# Substitutions in a minibinder against a Lapidilactobacillus methyltransferase

A tryptophan on a helix, flanked by aromatic and polar residues from neighboring strands, marks this site on the Lapidilactobacillus methylated-DNA--[protein]-cysteine S-methyltransferase.

Target sequence: MNLYFDQVKIQKHHFLIIVAEDGLQFVSLTENGWDEYDQLFPKASDKNTYTRRPAVIKPYKKALQAYFAGRHPLANLPISANLGGTELQQQVWQALQNIAVGQTTNYSELATEIGQPKSFRAVASAVAKNPVGIFIPCHRVLRKDGGLGDFRGGLNFKRELLSLEKGLA

Starting 77-residue minibinder: SSYAGLTVEEKLEKLGDRLSTARHFFRQALKKRAAGEENGEKFALATELTEESLEHAAALVVAILTGDDAAPDDDDQ

Backbone model:
Amino acid sequence: MNLYFDQVKIQKHHFLIIVAEDGLQFVSLTENGWDEYDQLFPKASDKNTYTRRPAVIKPYKKALQAYFAGRHPLANLPISANLGGTELQQQVWQALQNIAVGQTTNYSELATEIGQPKSFRAVASAVAKNPVGIFIPCHRVLRKDGGLGDFRGGLNFKRELLSLEKGLA
Amino acid sequence: SSYAGLTVEEKLEKLGDRLSTARHFFRQALKKRAAGEENGEKFALATELTEESLEHAAALVVAILTGDDAAPDDDDQ
Repeated sequence: MNLYFDQVKIQKHHFLIIVAEDGLQFVSLTENGWDEYDQLFPKASDKNTYTRRPAVIKPYKKALQAYFAGRHPLANLPISANLGGTELQQQVWQALQNIAVGQTTNYSELATEIGQPKSFRAVASAVAKNPVGIFIPCHRVLRKDGGLGDFRGGLNFKRELLSLEKGLA
Repeated sequence: SSYAGLTVEEKLEKLGDRLSTARHFFRQALKKRAAGEENGEKFALATELTEESLEHAAALVVAILTGDDAAPDDDDQ
């Protein structure tokens, strides 16, 4: 598969963004975006080619810029239908996309919503392995007691995103 | 192509981005060579992207140290 990428800085945050022909496949949550990508997709280099294309990334960059500036919610831009992962992971990532800005859920409710109430550990793991940071809002999933839980970008970043989104809701 | 209008800090950030991309695709090129695939398209593309990234990294170093903001041809052309 031919994939397009760019690395962008928005305020203090660095993002590696990877886009397929049909939409977004990866948004990094850590400063080591290529390393993060390789950890999530250890076989991707065998299956894909990559071309740096800032023009293709630009709409996603602009959406993140407006979002972090507090001007409006993240624009509804295409997310690829091909994110890889297990069937459970794909169900989780689809369900995450239904959580509106300024709202939260918890891991138990999410597991019940997808018909897998006994699989809360697998659901939590799937949430953590979300390949499309921020655009698929895994940061909106909390523990039942209201604690932050986990977040691949770190809990300070999760707190920042939630705080920003209260102003957008 | 030019880095004019960027602060030193912005140039340093772009330098970091280019170095991380170069390292990543050089590792992919080494994997392809180890698999005997150095005559394949994926090896050629990985090496091309490595070299392009390093060319930009070198130009950013010159821009920071001398103020010569000339950049290699943009790869999104």

All structures and binding outcomes here are computed predictions, not measurements.

The binder's first helix lies across that tryptophan, W34, and the target's F5, Q7 and Y50, while its second helix touches target F5 and T49. Each trial makes one substitution in the parent sequence, the best design so far.

## Trial 1: Q28V

Q28V likely makes a better binder than the starting sequence. Both side chains rest against target S45, but nearby contacts on the first helix shift. Binder H24 moves its hydrogen bond from target D38 to S45, and binder K32 trades its salt bridge with target D46 for packing and a backbone hydrogen bond. A compact, nonpolar valine may seat the helix better. This variant becomes the parent sequence.

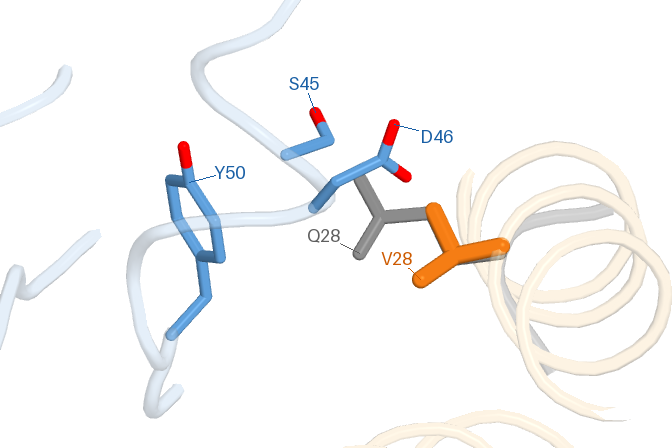
Q28V near target S45, D46 and Y50, with the old side chain gray, the new one orange and target residues blue. Each close-up shows one of several predicted models, with close polar atoms joined by dashes; the description keeps to bonds found in a majority of the models.

## Trial 2: K42F

With K42F, the predicted interaction is severely undermined. The lysine, on the second helix, lies against target K47, whereas the variant finds no reliable placement. A rigid ring may fit this polar patch poorly.

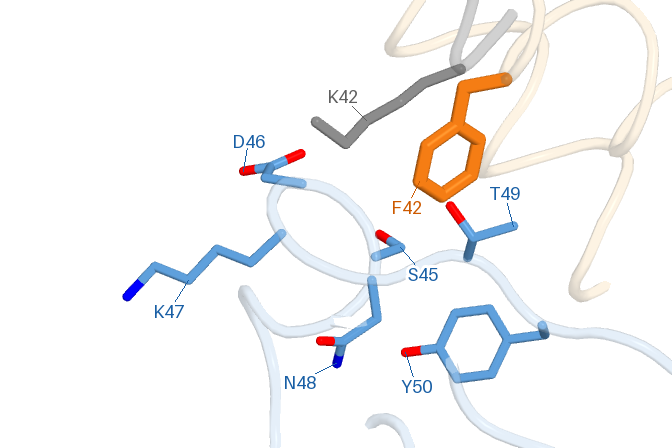
K42F beside the target stretch from S45 to Y50.

## Trial 3: L49S

Next to the parent sequence, the L49S variant is expected to bind far worse. Leucine reaches from the second helix to target F5 and Y50, while serine keeps no lasting contact. Those rings probably need hydrophobic cover that a small hydroxyl cannot supply.

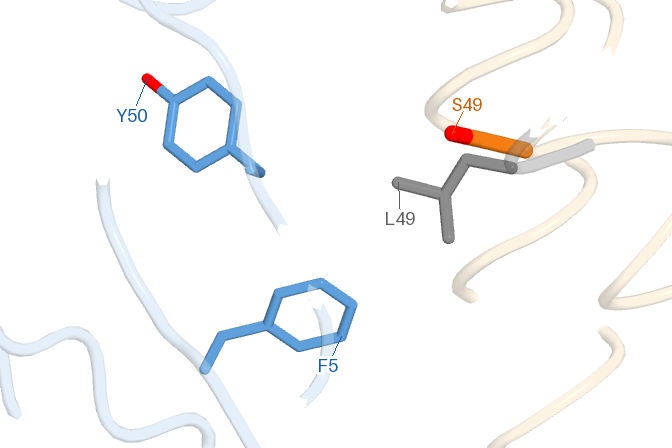
L49S with target F5 and Y50.

## Trial 4: V28T

As for V28T, predicted binding suffers. Threonine only grazes target S45, and binder H24 and K32 revert to their starting contacts. Since threonine has nearly valine's shape, nonpolar character appears to matter here.

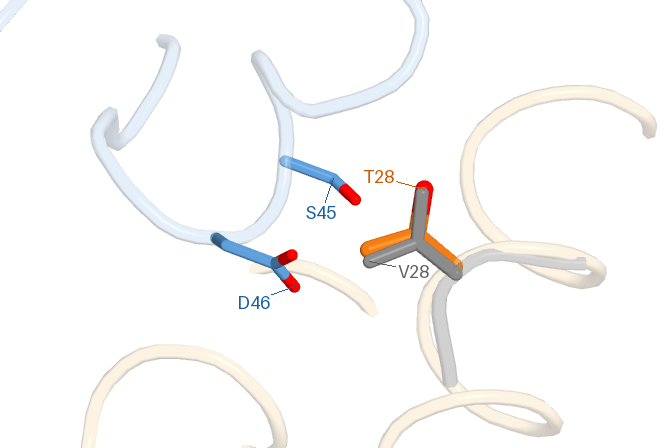
V28T with target S45 and D46.

## Trial 5: D17A

Following D17A, modelled binding is greatly reduced. Alanine still touches target Q7 but loses aspartate's hydrogen bond to target H14, and binder H24 and K32 again revert. That bond may help anchor the first helix.

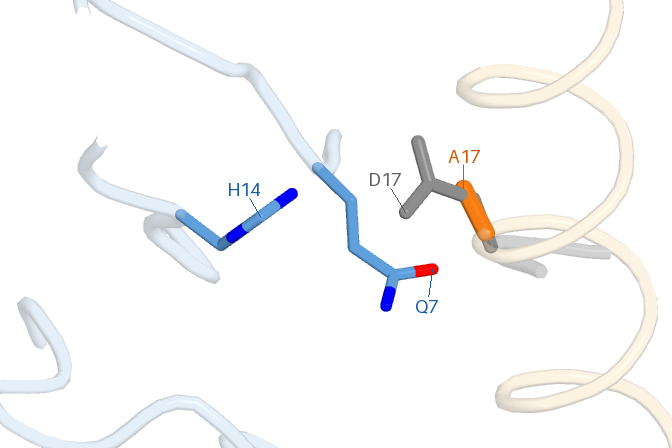
D17A with target Q7 and H14.

## Trial 6: H24K

H24K likely gives a much poorer binder. Histidine sits against target W34 and hydrogen-bonds to target S45, but with lysine no dependable complex emerges. A flexible chain presumably cannot replace a flat, polar ring in both roles.

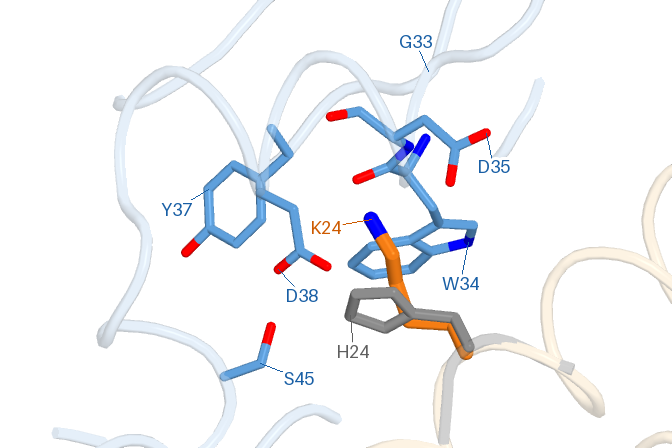
H24K overlaid on the parent pose, near target W34, D35, D38 and S45.

## Trial 7: T21L

Because of T21L, the computed interaction is badly weakened. Threonine contacts target F5 and hydrogen-bonds to target Q7 and W34. Leucine's side chain cannot form those bonds, which may explain why the binder's placement becomes uncertain.

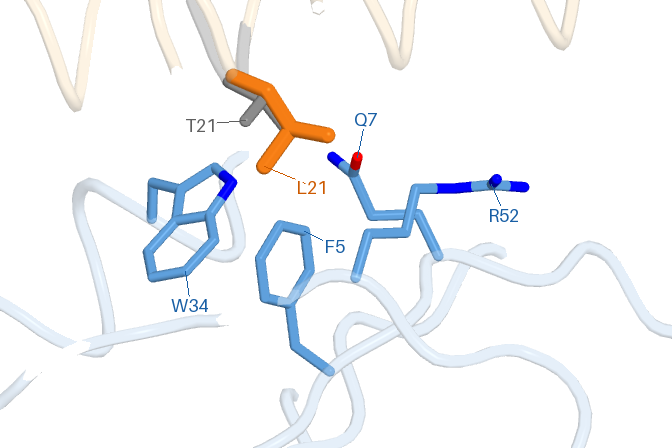
T21L overlaid on the parent pose, with target F5, Q7, W34 and R52.

## Trial 8: D75V

The D75V variant is predicted to bind about as well as the parent sequence. The binder's tail loses a salt bridge to target R52, while binder D76 gains one to target R53 and binder T21 hydrogen-bonds to R52. These changes may offset one another. Aspartate stays.

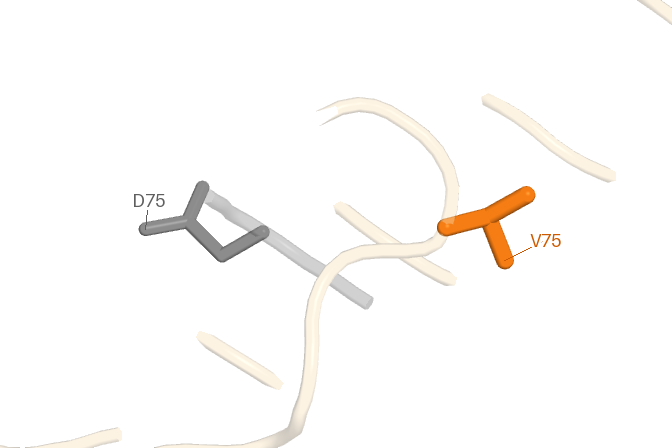
D75V with the parent overlaid on the new pose and no target residue near enough to draw.

## Trial 9: D17N

In the case of D17N, expected binding worsens. Asparagine keeps the contact with target Q7 but not the bond to target H14. Binder E13 picks up H14 and loses its salt bridge to target K9. The penalty is milder than alanine's, suggesting that shape or polarity helps and charge helps further.

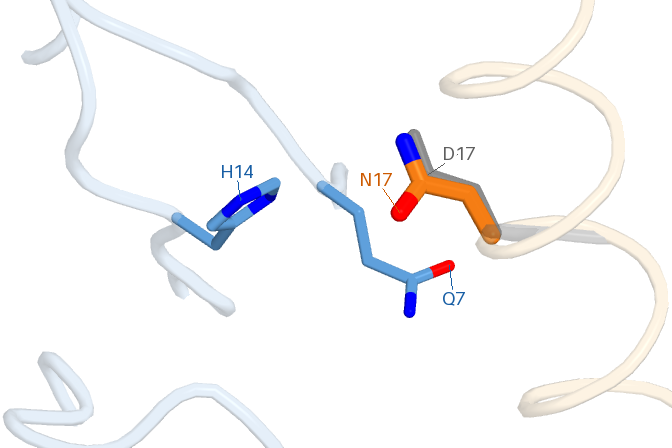
D17N with target Q7 and H14.

## Trial 10: T21W

After T21W, predicted binding drops sharply. Threonine's contacts with target F5, Q7 and W34 give way to a complex with no settled arrangement. Together with leucine, this suggests a space suited to a small polar residue.

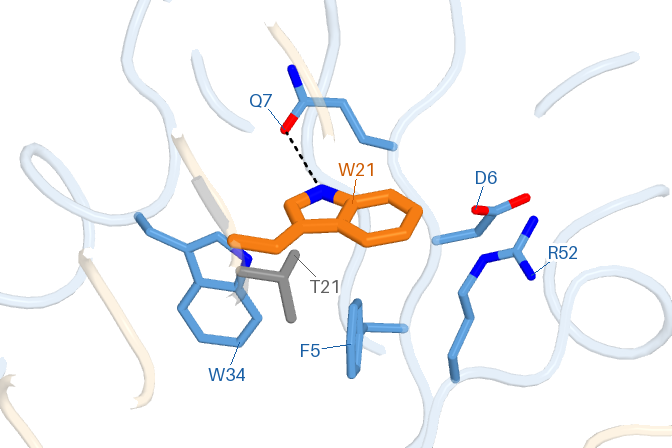
T21W among target F5, Q7, W34 and R52.

## Trial 11: H24I

H24I likely yields a far poorer binder. It docks differently, with isoleucine against target Y4, E21 and V56 instead of W34 and S45. Like lysine, isoleucine lacks the polar ring that seems to hold the original orientation.

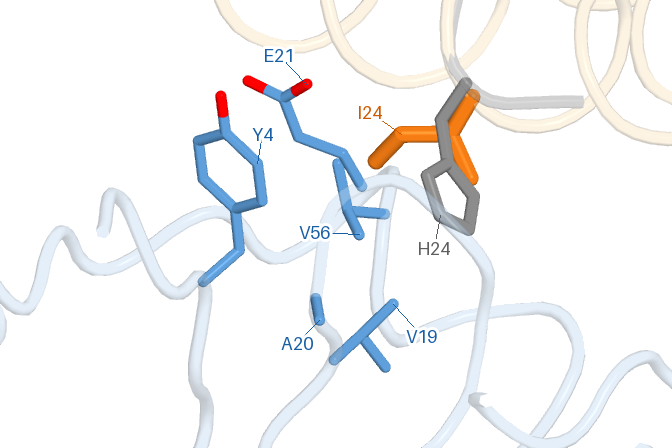
H24I with the parent overlaid on the new pose, near target Y4, E21 and V56.

## Trial 12: F25P

Owing to F25P, the modelled interaction is heavily undermined. Phenylalanine nestles against target W34 and Y50, whereas the variant has no convincing bound position. Proline removes the aromatic surface and tends to disrupt helices, and either effect could be responsible.

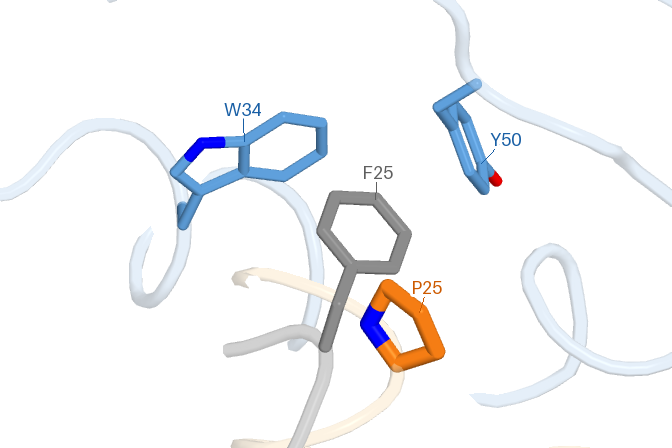
F25P with target W34 and Y50.

## Trial 13: K31E

Compared with the parent sequence, the K31E variant is expected to bind worse. Lysine forms a salt bridge with target D46, while glutamate merely brushes target S45. Binder K32 takes over that bridge, but binder R27 loses its own to target D35. This acidic region probably prefers a positive partner.

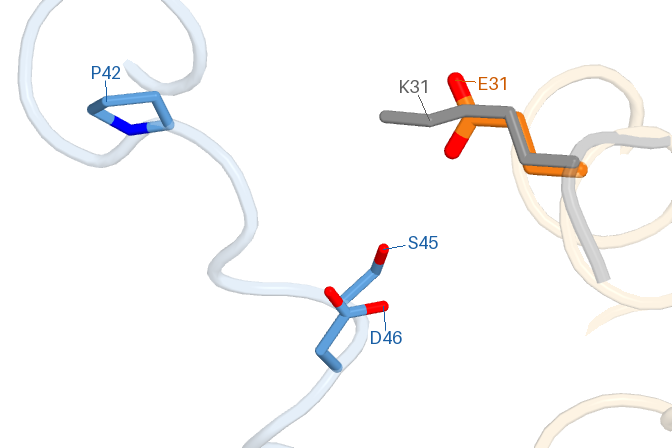
K31E with target P42, S45 and D46.

## Trial 14: Q77D

As for Q77D, predicted binding is essentially unaffected. The terminal glutamine skims target R52, R53 and P54, and aspartate forms a salt bridge with R52. An ion pair at a potentially mobile chain end may be worth little. Glutamine stays.

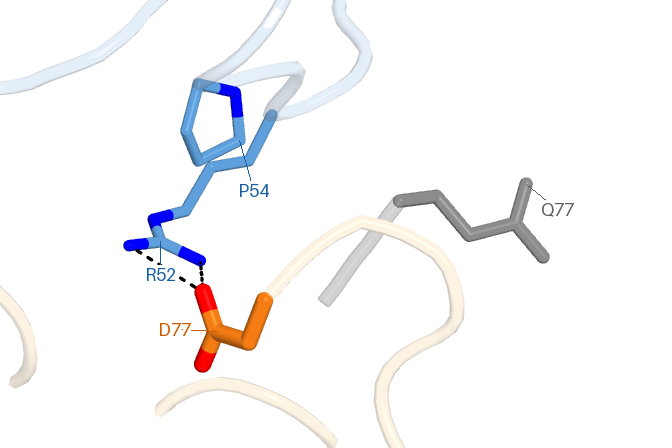
Q77D with the parent overlaid on the new pose, near target R52 and P54.

## Trial 15: R18Q

Following R18Q, computed binding is about the same. Arginine lies against the similarly charged target R52, whereas glutamine hydrogen-bonds to it. The contacts look more favorable and do not explain the flat result. Arginine stays.

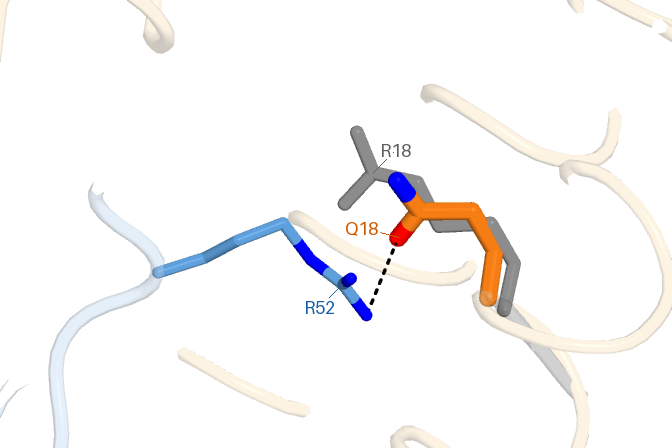
R18Q with target R52.

## Trial 16: D75N

D75N is likely on par with the parent sequence and is not kept. The salt bridge to target R52 gives way to a glancing contact with target R53. As with valine, that bridge appears dispensable.

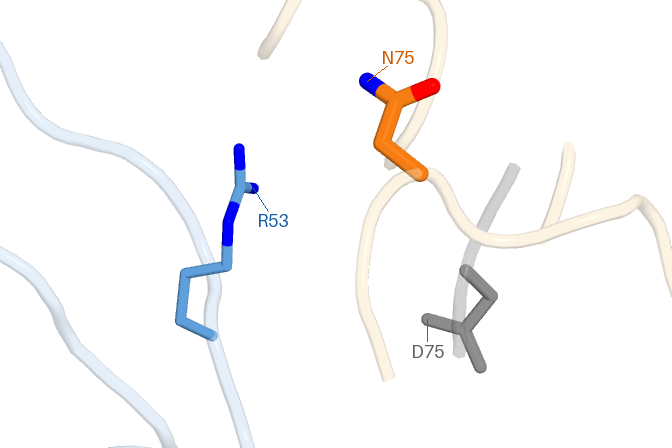
D75N with the parent overlaid on the new pose, near target R53.

## Trial 17: L45N

With L45N, the predicted interaction is reinforced. Asparagine preserves leucine's contact with target T49 and adds a hydrogen bond to the backbone of target Y50. Binder E41 and K42 also gain contacts with target T49 and N48, respectively. The amide plausibly ties the second helix to an available backbone group on this strand, and the substitution is kept.

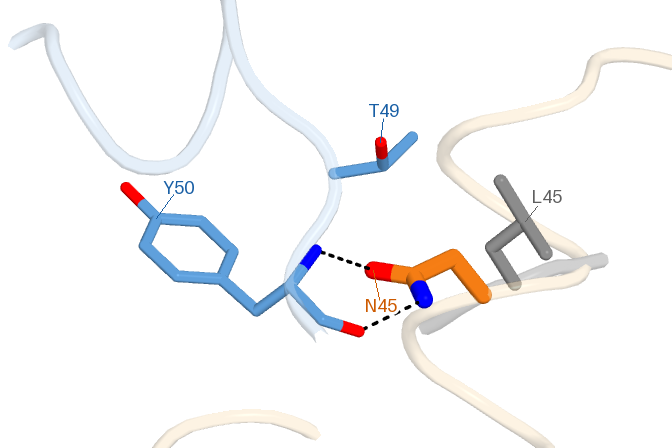
L45N with target T49 and Y50.

## What the predictions favor

The best design is Q28V+L45N, predicted to bind far better than the start through a confidently modelled interface.

Final sequence: SSYAGLTVEEKLEKLGDRLSTARHFFRVALKKRAAGEENGEKFANATELTEESLEHAAALVVAILTGDDAAPDDDDQ

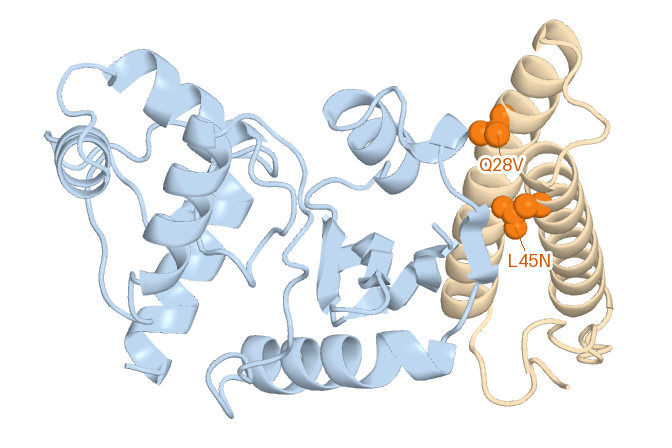
The final complex, with the target pale blue, the binder pale orange and the Q28V+L45N side chains as orange spheres.

The predictions favor a binder that covers the target's F5, W34 and Y50, with an aromatic F25 and a hydrophobic L49. Around these they favor specific polar residues on the binder: an acidic D17 for target H14, a small hydroxyl-bearing T21 for target Q7 and W34, and the H24 ring against W34.

Toward the edge, the preferred binder residues are a compact, nonpolar V28, a positive K31 facing target D46, a flexible K42, and an N45 amide that reaches the target's backbone. The tested charge changes at binder positions 18, 75 and 77 make little predicted difference.

The predictions argue against bulk at binder position 21, replacing the histidine at 24, proline at 25 and phenylalanine at 42. They also disfavor neutralizing 17, reversing the charge at 31, and placing polar side chains at 28 or 49.